# Changing a nanobody's interface with a Ralstonia HTH luxR-type domain-containing protein

The target, a Ralstonia HTH luxR-type domain-containing protein (possibly just one domain of it): MLAERSPLAQLQERLAPHESRVLHLLLTEAAEKQIAEQLGLAISTTHSYITNVYRKFGVRGRAGLMSLWLKEMQNR

The starting nanobody: QVQLVETGGGLVQPGGSLRLSCTASGFTVSKYIMTWYRQAPGKQRELVAVIFSYGDPTNYTDSVRGRFTISRDNTKNMVYLQMNSLKPEDTAVYYCNVAFGESWGQGTQVTVSS

Here is the predicted structure of the unmutated complex.
């Protein structure tokens, strides 16, 4: 019952495609401007997607997101 | 009901190759970050490889980079781990999962013996 019990796993079905791409790039330590360039988006649009990713994951910023990811890598 | 079944493990000599398969049912793998983990006896389960949704970027733990390749076939709802240049240190039970998933399958045993 993987996705049914884990809120973080289940939220992945609700990420928009560009939010999923932003999530990947945030985890590679790319700067916000680099993310915008790689996705072909305006910086303000990119910022909105980044903010939505943080909100959906319940974190305040990249440090919080990286903390969740590091726990996934180490505490599985 | 969500289910992940790992297959393709076995006994190989050092330097050999294996391809592991992960068959998913009850969800669409292309929407998820899919992962391979491994657990050697007496050790914690560790991440081996990840494949991100949309665009399929991949990443690997340092000890397997250049030797292992994660991939997926969205039409068959499957994830693969191609393991080349296998070393005794790769001996473990291998598991696939969705990122942040809390339930684990039985895994598939890979044994690399000299």
């Amino acid at each position: 019952m993987l996705a049914e019990r884990s809120p973080l796993a289940q939220l992945q079905e609700r990420l928009a495609p560009h939010e999923s791409r932003v999530l990947h790039l945030l985890l590679t330590e790319a700067a916000e401007k680099q993310i915008a360039e790689q996705l072909g988006l305006a910086i303000s649009t990119t910022h909105s997607y980044i903010t939505n990713v943080y909100r959906k994951f319940g974190v305040r910023g990249r440090a919080g997101l990286m903390s969740l990811w590091l726990k996934e890598m180490q505490n599985r | 009901q969500v289910q992940l079944v790992e297959t393709g493990g076995g006994l190989v000599q050092p330097g050999g190759s294996l391809r592991l398969s992960c068959t998913a049912s009850g969800f669409t793998v292309s929407k998820y970050i899919m992962t391979w983990y491994r657990q050697a006896p007496g050790k914690q389960r560790e991440l081996v490889a990840v494949i991100f949704s949309y665009g399929d970027p991949t990443n690997y733990t340092d000890s397997v980079r250049g030797r292992f390749t994660i991939s997926r076939d969205n039409t068959k709802n499957m994830v693969y781990l191609q393991m080349n240049s296998l070393k005794p240190e790769d001996t473990a039970v291998y598991y696939c999962n969705v990122a942040f998933g809390e339930s684990w399958g039985q895994g598939t045993q890979v044994t690399v013996s000299s």

The site is mostly helical. It takes in the target's L8 to E13, P17 to L27, F57 and L68 to M73, along with loop residues L2 to S6 and R76. Numbering is sequential along each chain, with no antibody scheme. All structures and binding effects here are computed, and none is measured. Every change is in the nanobody, and each mutant is built on, and compared with, the best design so far.

## CDR1 and CDR3 around the target's Q12

The first mutant is Y32H+F100W. Y32 in CDR1 rests against the target's Q12 and E13, hydrogen bonding to E13. F100 in CDR3 sits among the target's L8, A9, F57, L68, W69 and E72, with backbone hydrogen bonds to S6 and E72. The pair is predicted to be very harmful. No reliable binding arrangement emerges, and the two effects cannot be separated.

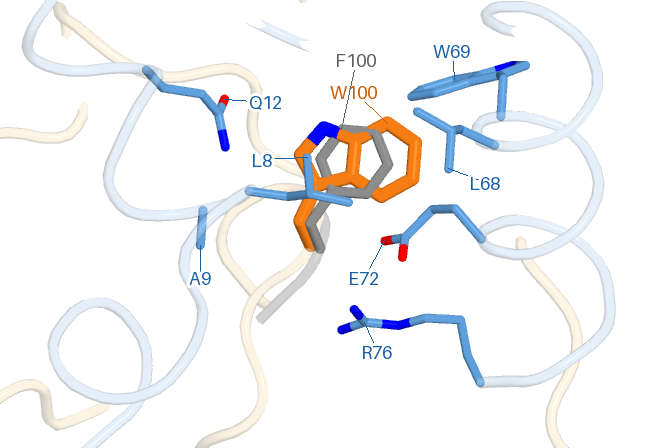
F100W overlaid on the earlier pose near target L8, L68 and W69, with the old side chain gray, the new one orange and target residues blue. Dashes in these pictures mark polar contacts in a single prediction; some don't hold up in repeat predictions, and the text doesn't count them.

Y32H+D56N replaces the same tyrosine along with a CDR2 aspartate that has no lasting target contact. This mutant ranks lower, and its placement is uncertain. Losing the tyrosine's bond to the target's E13 may matter, but neither change is isolated.

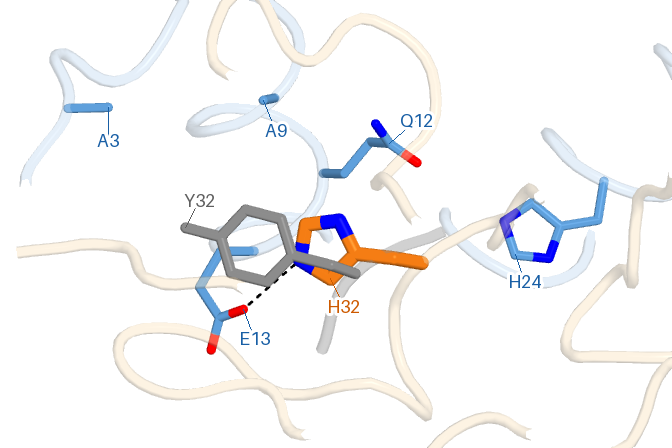
Y32H with target A9, Q12 and E13.

F100W+E102N alters the ring in the hydrophobic pocket and a CDR3 glutamate lying against the target's S6. The modelled interface improves, and both changes are carried forward. W100 keeps the backbone bonds and most pocket contacts, trades the target's A9 for Q12, and adds a hydrogen bond to the backbone of L68. N102 only grazes the target's R5 and S6. Tryptophan's larger ring and NH donor plausibly suit the pocket, though the credit belongs to the pair.

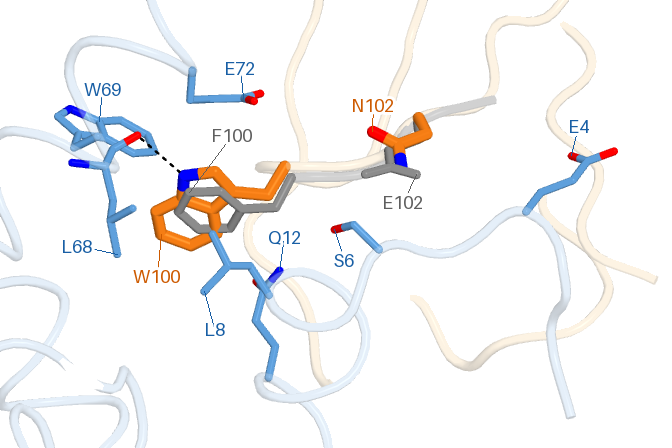
F100W and E102N with target S6, L8, Q12, L68 and W69.

G101A adds a methyl group to the CDR3 residue whose backbone hydrogen bonds to the target's R76. The predicted effect is strongly negative, with no dependable pose. The loop may need a backbone shape that favors glycine, or may have no room for a side chain.

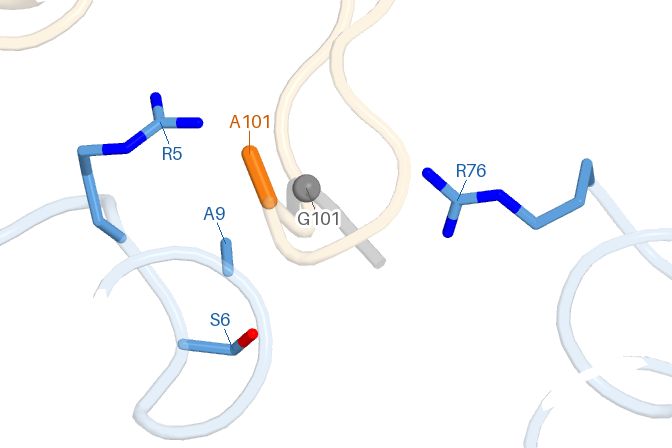
G101A overlaid on the earlier pose, with target R5, S6 and R76.

## The CDR2 aromatic patch and the neighboring loops

In T35G+F52I, the CDR1 threonine only brushes the target's E72, while F52 in CDR2 lies across the target's H24, L27 and W69. The mutant is predicted to bind much worse and has no clear placement. Isoleucine may be a poor substitute for a flat ring, but glycine could also loosen the fold.

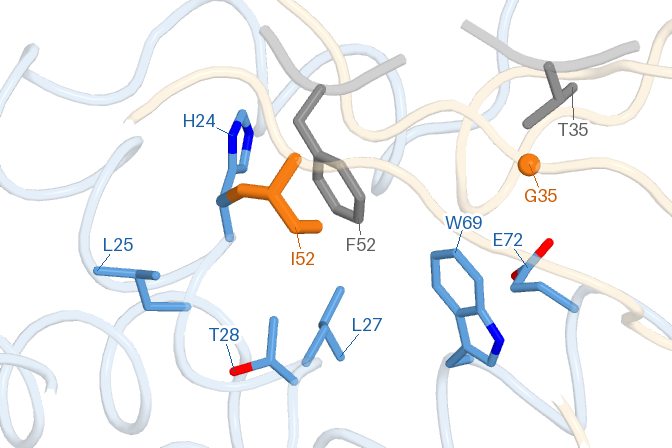
F52I and T35G with target H24, L27, W69 and E72.

F52T changes that ring alone, at its contact with the target's H24, L27 and W69. The modelled interface deteriorates sharply. The nanobody adopts a different pose, with T52 against the target's E13. A small polar side chain probably cannot cover the patch that holds CDR2 in place.

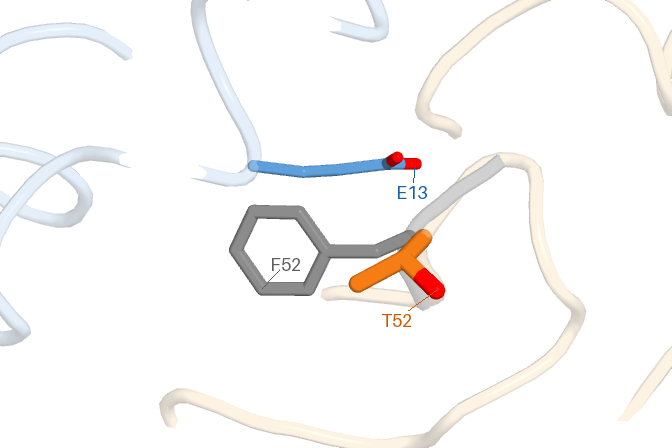
F52T near target E13, with the old binder overlaid on the new pose.

G101Y puts a large ring on the glycine that bonds to the target's R76. It ranks far lower, and no convincing complex forms. Since alanine fares similarly, the likely problem is having any side chain here.

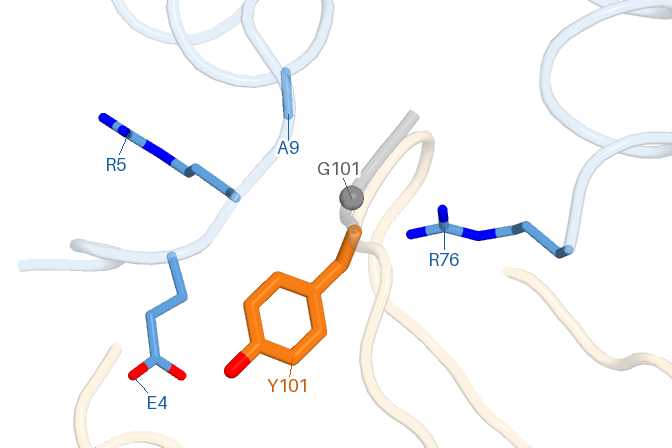
G101Y with target E4, R5, A9 and R76.

Next comes Y32H alone, replacing the tyrosine that meets the target's Q12 and E13. It is predicted to be helpful and is kept. H32 still touches both residues, and its hydrogen bond goes to the target's A9 backbone instead of E13. Nanobody V98 gains contact with A9, while V2 leaves the target's L2. The shorter ring may let CDR1 settle differently against the helix.

Background evidently matters. This design differs from the first mutant only by E102N, so N102 appears to make H32 and W100 work together, for reasons the contacts don't reveal.

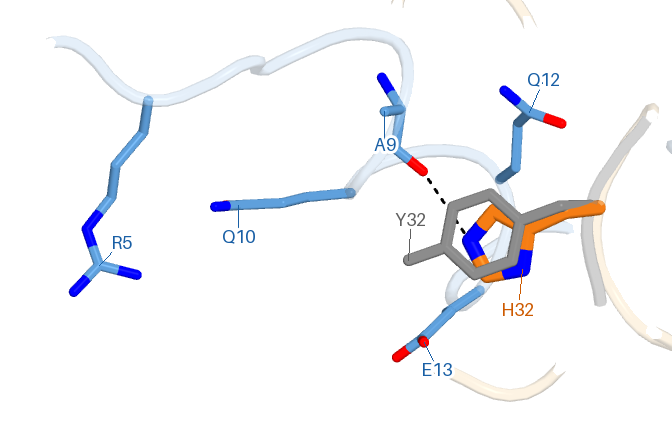
Y32H with target A9, Q12 and E13.

F52G+N102L removes the ring from the target's H24, L27 and W69, and swaps the asparagine now touching the target's S6 for leucine. The predicted effect is severely negative, leaving the pose unresolved. Ring loss could be enough, given F52T, so this says little about leucine.

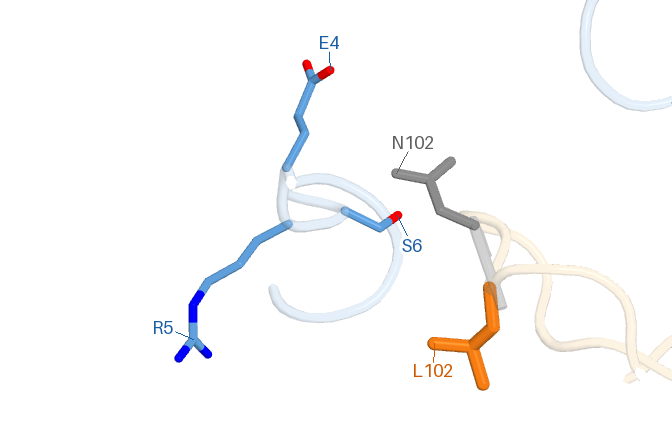
N102L overlaid on the earlier pose, with target E4, R5 and S6.

## The edges of CDR1 and CDR2

F27Y adds a hydroxyl to a CDR1 ring that skims the target's E13. It is predicted to be harmless but no help, and is not kept. Y27 only lightly touches the target's A9 and E13. Nanobody T28 and K31 gain hydrogen bonds to E13, while V98 loses A9, so gains and losses may cancel.

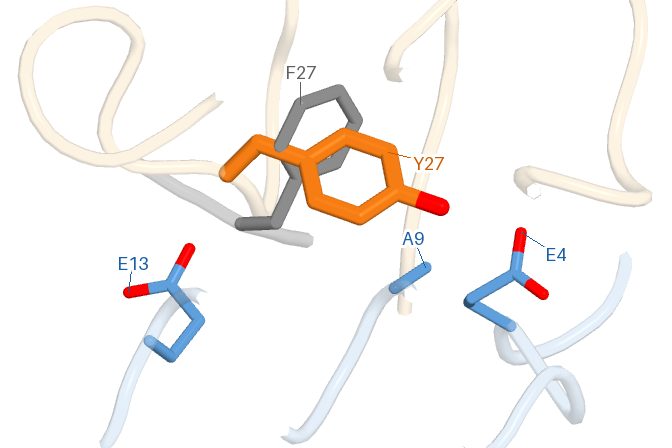
F27Y with target E4, A9 and E13.

P57S replaces the CDR2 proline resting on the target's H24. This mutant is predicted to bind far worse. Serine hardly reaches H24, and nanobody N102 loses the target's S6. Proline probably supplies both a nonpolar surface and a restraint on loop shape.

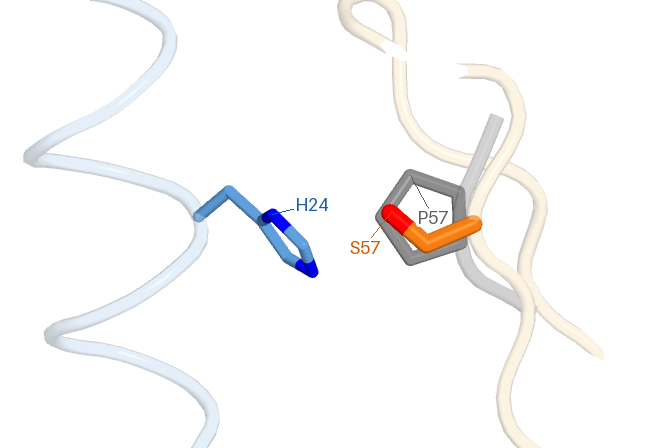
P57S beside target H24.

F27Y+S53P involves two marginal contacts, F27 with the target's E13 and S53 in CDR2 with the target's S20. The modelled interface improves greatly, and both changes are carried forward. Y27 now lies against the target's R5, and nanobody T28 makes a backbone hydrogen bond to E13. V50 loses the target's W69, and V98 loses A9.

Because F27Y alone makes little difference, S53P accounts for the gain, at least alongside Y27. P53 still scarcely meets the target's S20, so it may act by stiffening the loop between F52 and Y54.

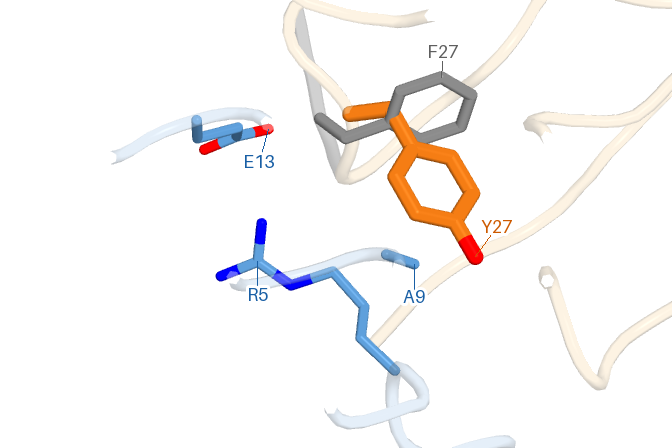
F27Y with target R5, A9 and E13.

## Contacts around the target's W69 and H24

F52Y+W100Y changes two rings. F52 covers the target's H24, L27 and W69, while W100 fills the pocket by the target's L8, F57 and L68 and bonds to the L68 backbone. The combination is predicted to be highly harmful, and no trustworthy pose results. Either hydroxyl could be awkward in nonpolar surroundings, and tyrosine lacks the tryptophan NH.

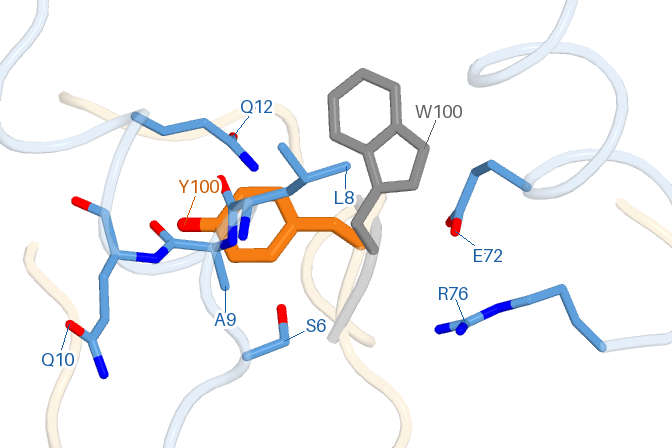
W100Y overlaid on the earlier pose, with target S6, L8, Q12 and E72.

V98R+W100F replaces a CDR3 valine in faint contact with the target's A9, E72 and R76, and returns the pocket tryptophan to phenylalanine. It ranks much lower, without a settled placement. Arginine may crowd the interface or repel the target's R76, and phenylalanine cannot make the side-chain bond to L68. Either could be responsible.

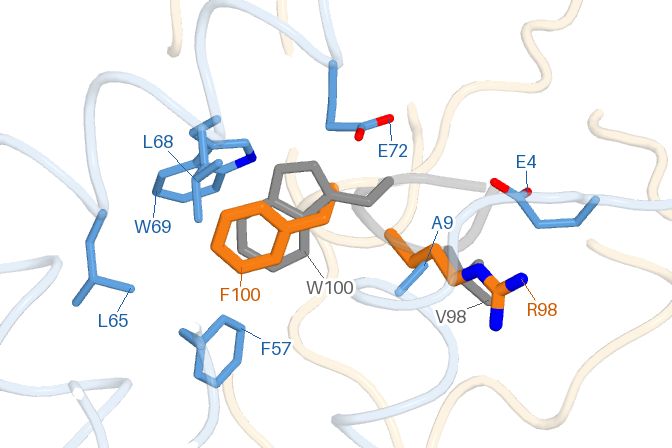
W100F and V98R with target A9, F57, L68, W69 and E72.

F52N+Y54W alters F52, on the target's H24, L27 and W69, and its CDR2 neighbor Y54, on the target's P17, S20 and R21. The modelled interface deteriorates badly. N52 touches and hydrogen bonds to the target's H24 but reaches neither L27 nor W69, and W54 shifts to R21 and H24.

Nanobody Y27, T28 and K31 gain contacts around the target's A9 and E13. Meanwhile H32 loses its bond to A9, P57 leaves H24, and framework R45 leaves R76. The new polar contacts apparently cannot replace the lost packing.

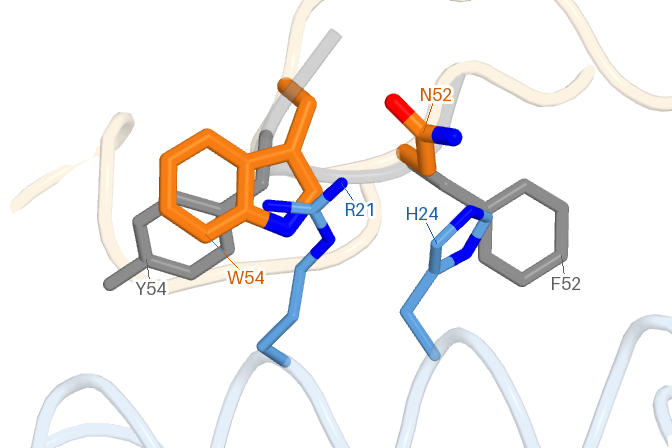
Y54W and F52N with target R21 and H24, with the old binder overlaid on the new pose.

D56N removes the charge from the CDR2 aspartate that has no persistent target partner. The predicted effect is neutral, and the change is not kept. N56 also stays clear of the target, though nanobody V50 regains the target's W69. This hints that Y32H, in the starting background, was the trouble in Y32H+D56N.

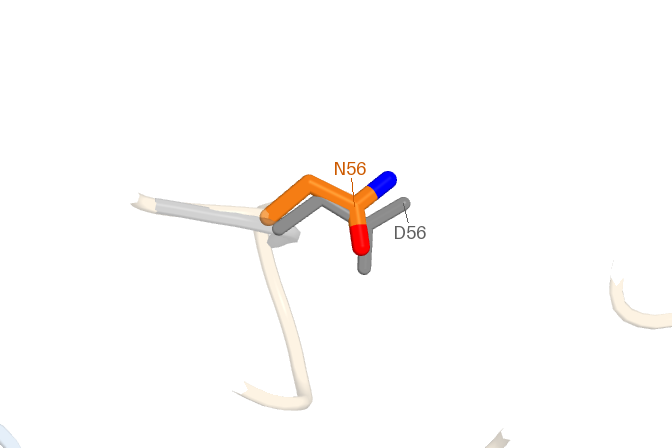
D56N, with no target residue close enough to draw.

I33F enlarges a CDR1 residue that touches the target's L23 and W69 and hydrogen bonds to Q12 through its backbone. It is predicted to bind much worse. F33 keeps those contacts and adds the target's H24, and nanobody V50 picks up W69, but F52 loses the target's L27. The extra bulk probably nudges F52 out of position.

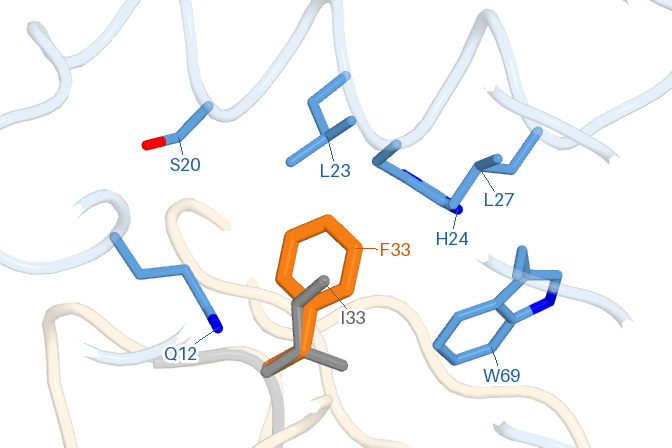
I33F with target Q12, L23, H24, L27 and W69.

Y27G+I33V removes the ring lying on the target's R5 and shortens the isoleucine against the target's L23 and W69. The mutant ranks far lower and has no well-defined pose. Valine may leave a gap and glycine may loosen CDR1, but their shares are unknown.

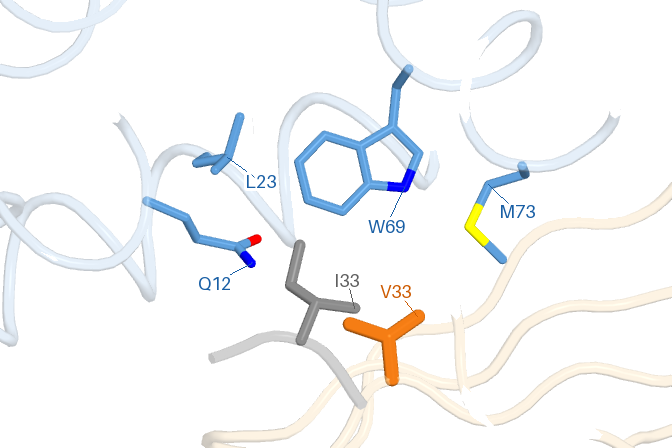
I33V with target Q12, L23, W69 and M73.

## What the predictions favor at this site

The best design overall carries F27Y+Y32H+S53P+W100 in place of F100, plus E102N. It ranks far higher than the start, with a confidently predicted interface.

Its sequence: QVQLVETGGGLVQPGGSLRLSCTASGYTVSKHIMTWYRQAPGKQRELVAVIFPYGDPTNYTDSVRGRFTISRDNTKNMVYLQMNSLKPEDTAVYYCNVAWGNSWGQGTQVTVSS

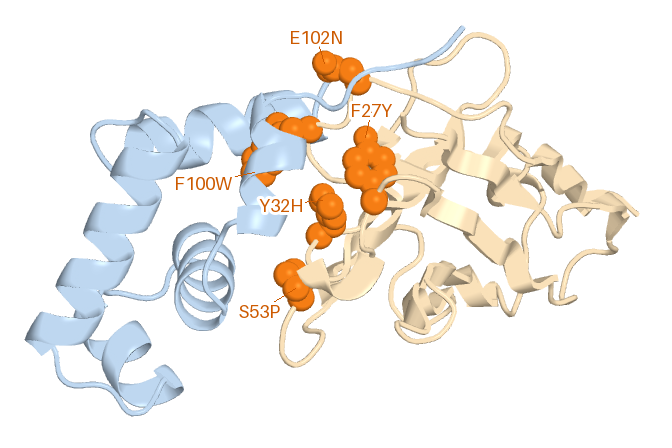
The final complex, with the target pale blue, the nanobody pale orange and side chains that differ from the start as orange spheres.

The predictions favor a large aromatic in the target's L8, F57, L68 and W69 pocket. Here that is the nanobody's W100, bonded to the L68 backbone and followed by glycine at 101 and asparagine at 102. On the target's L23, H24, L27 and W69 patch, they favor phenylalanine at 52 beside a medium-sized isoleucine at 33. Prolines at 53 and 57 probably hold CDR2 in shape, with Y54 on the target's P17, S20 and R21.

Polar contacts surround this core. H32 bonds to the target's A9 backbone, given a suitable CDR3, and the backbones of I33 and A99 bond to Q12. Framework Y37, R45, L47 and W104 cover the target's E72, M73 and R76, though none is varied here. Positions 27 and 56 tolerate the conservative swaps tried.

The predictions argue against a side chain at 101, loss of the ring at 52, extra bulk at 33 and serine at 57. They also discourage trading core packing for more hydrogen bonds at the rim.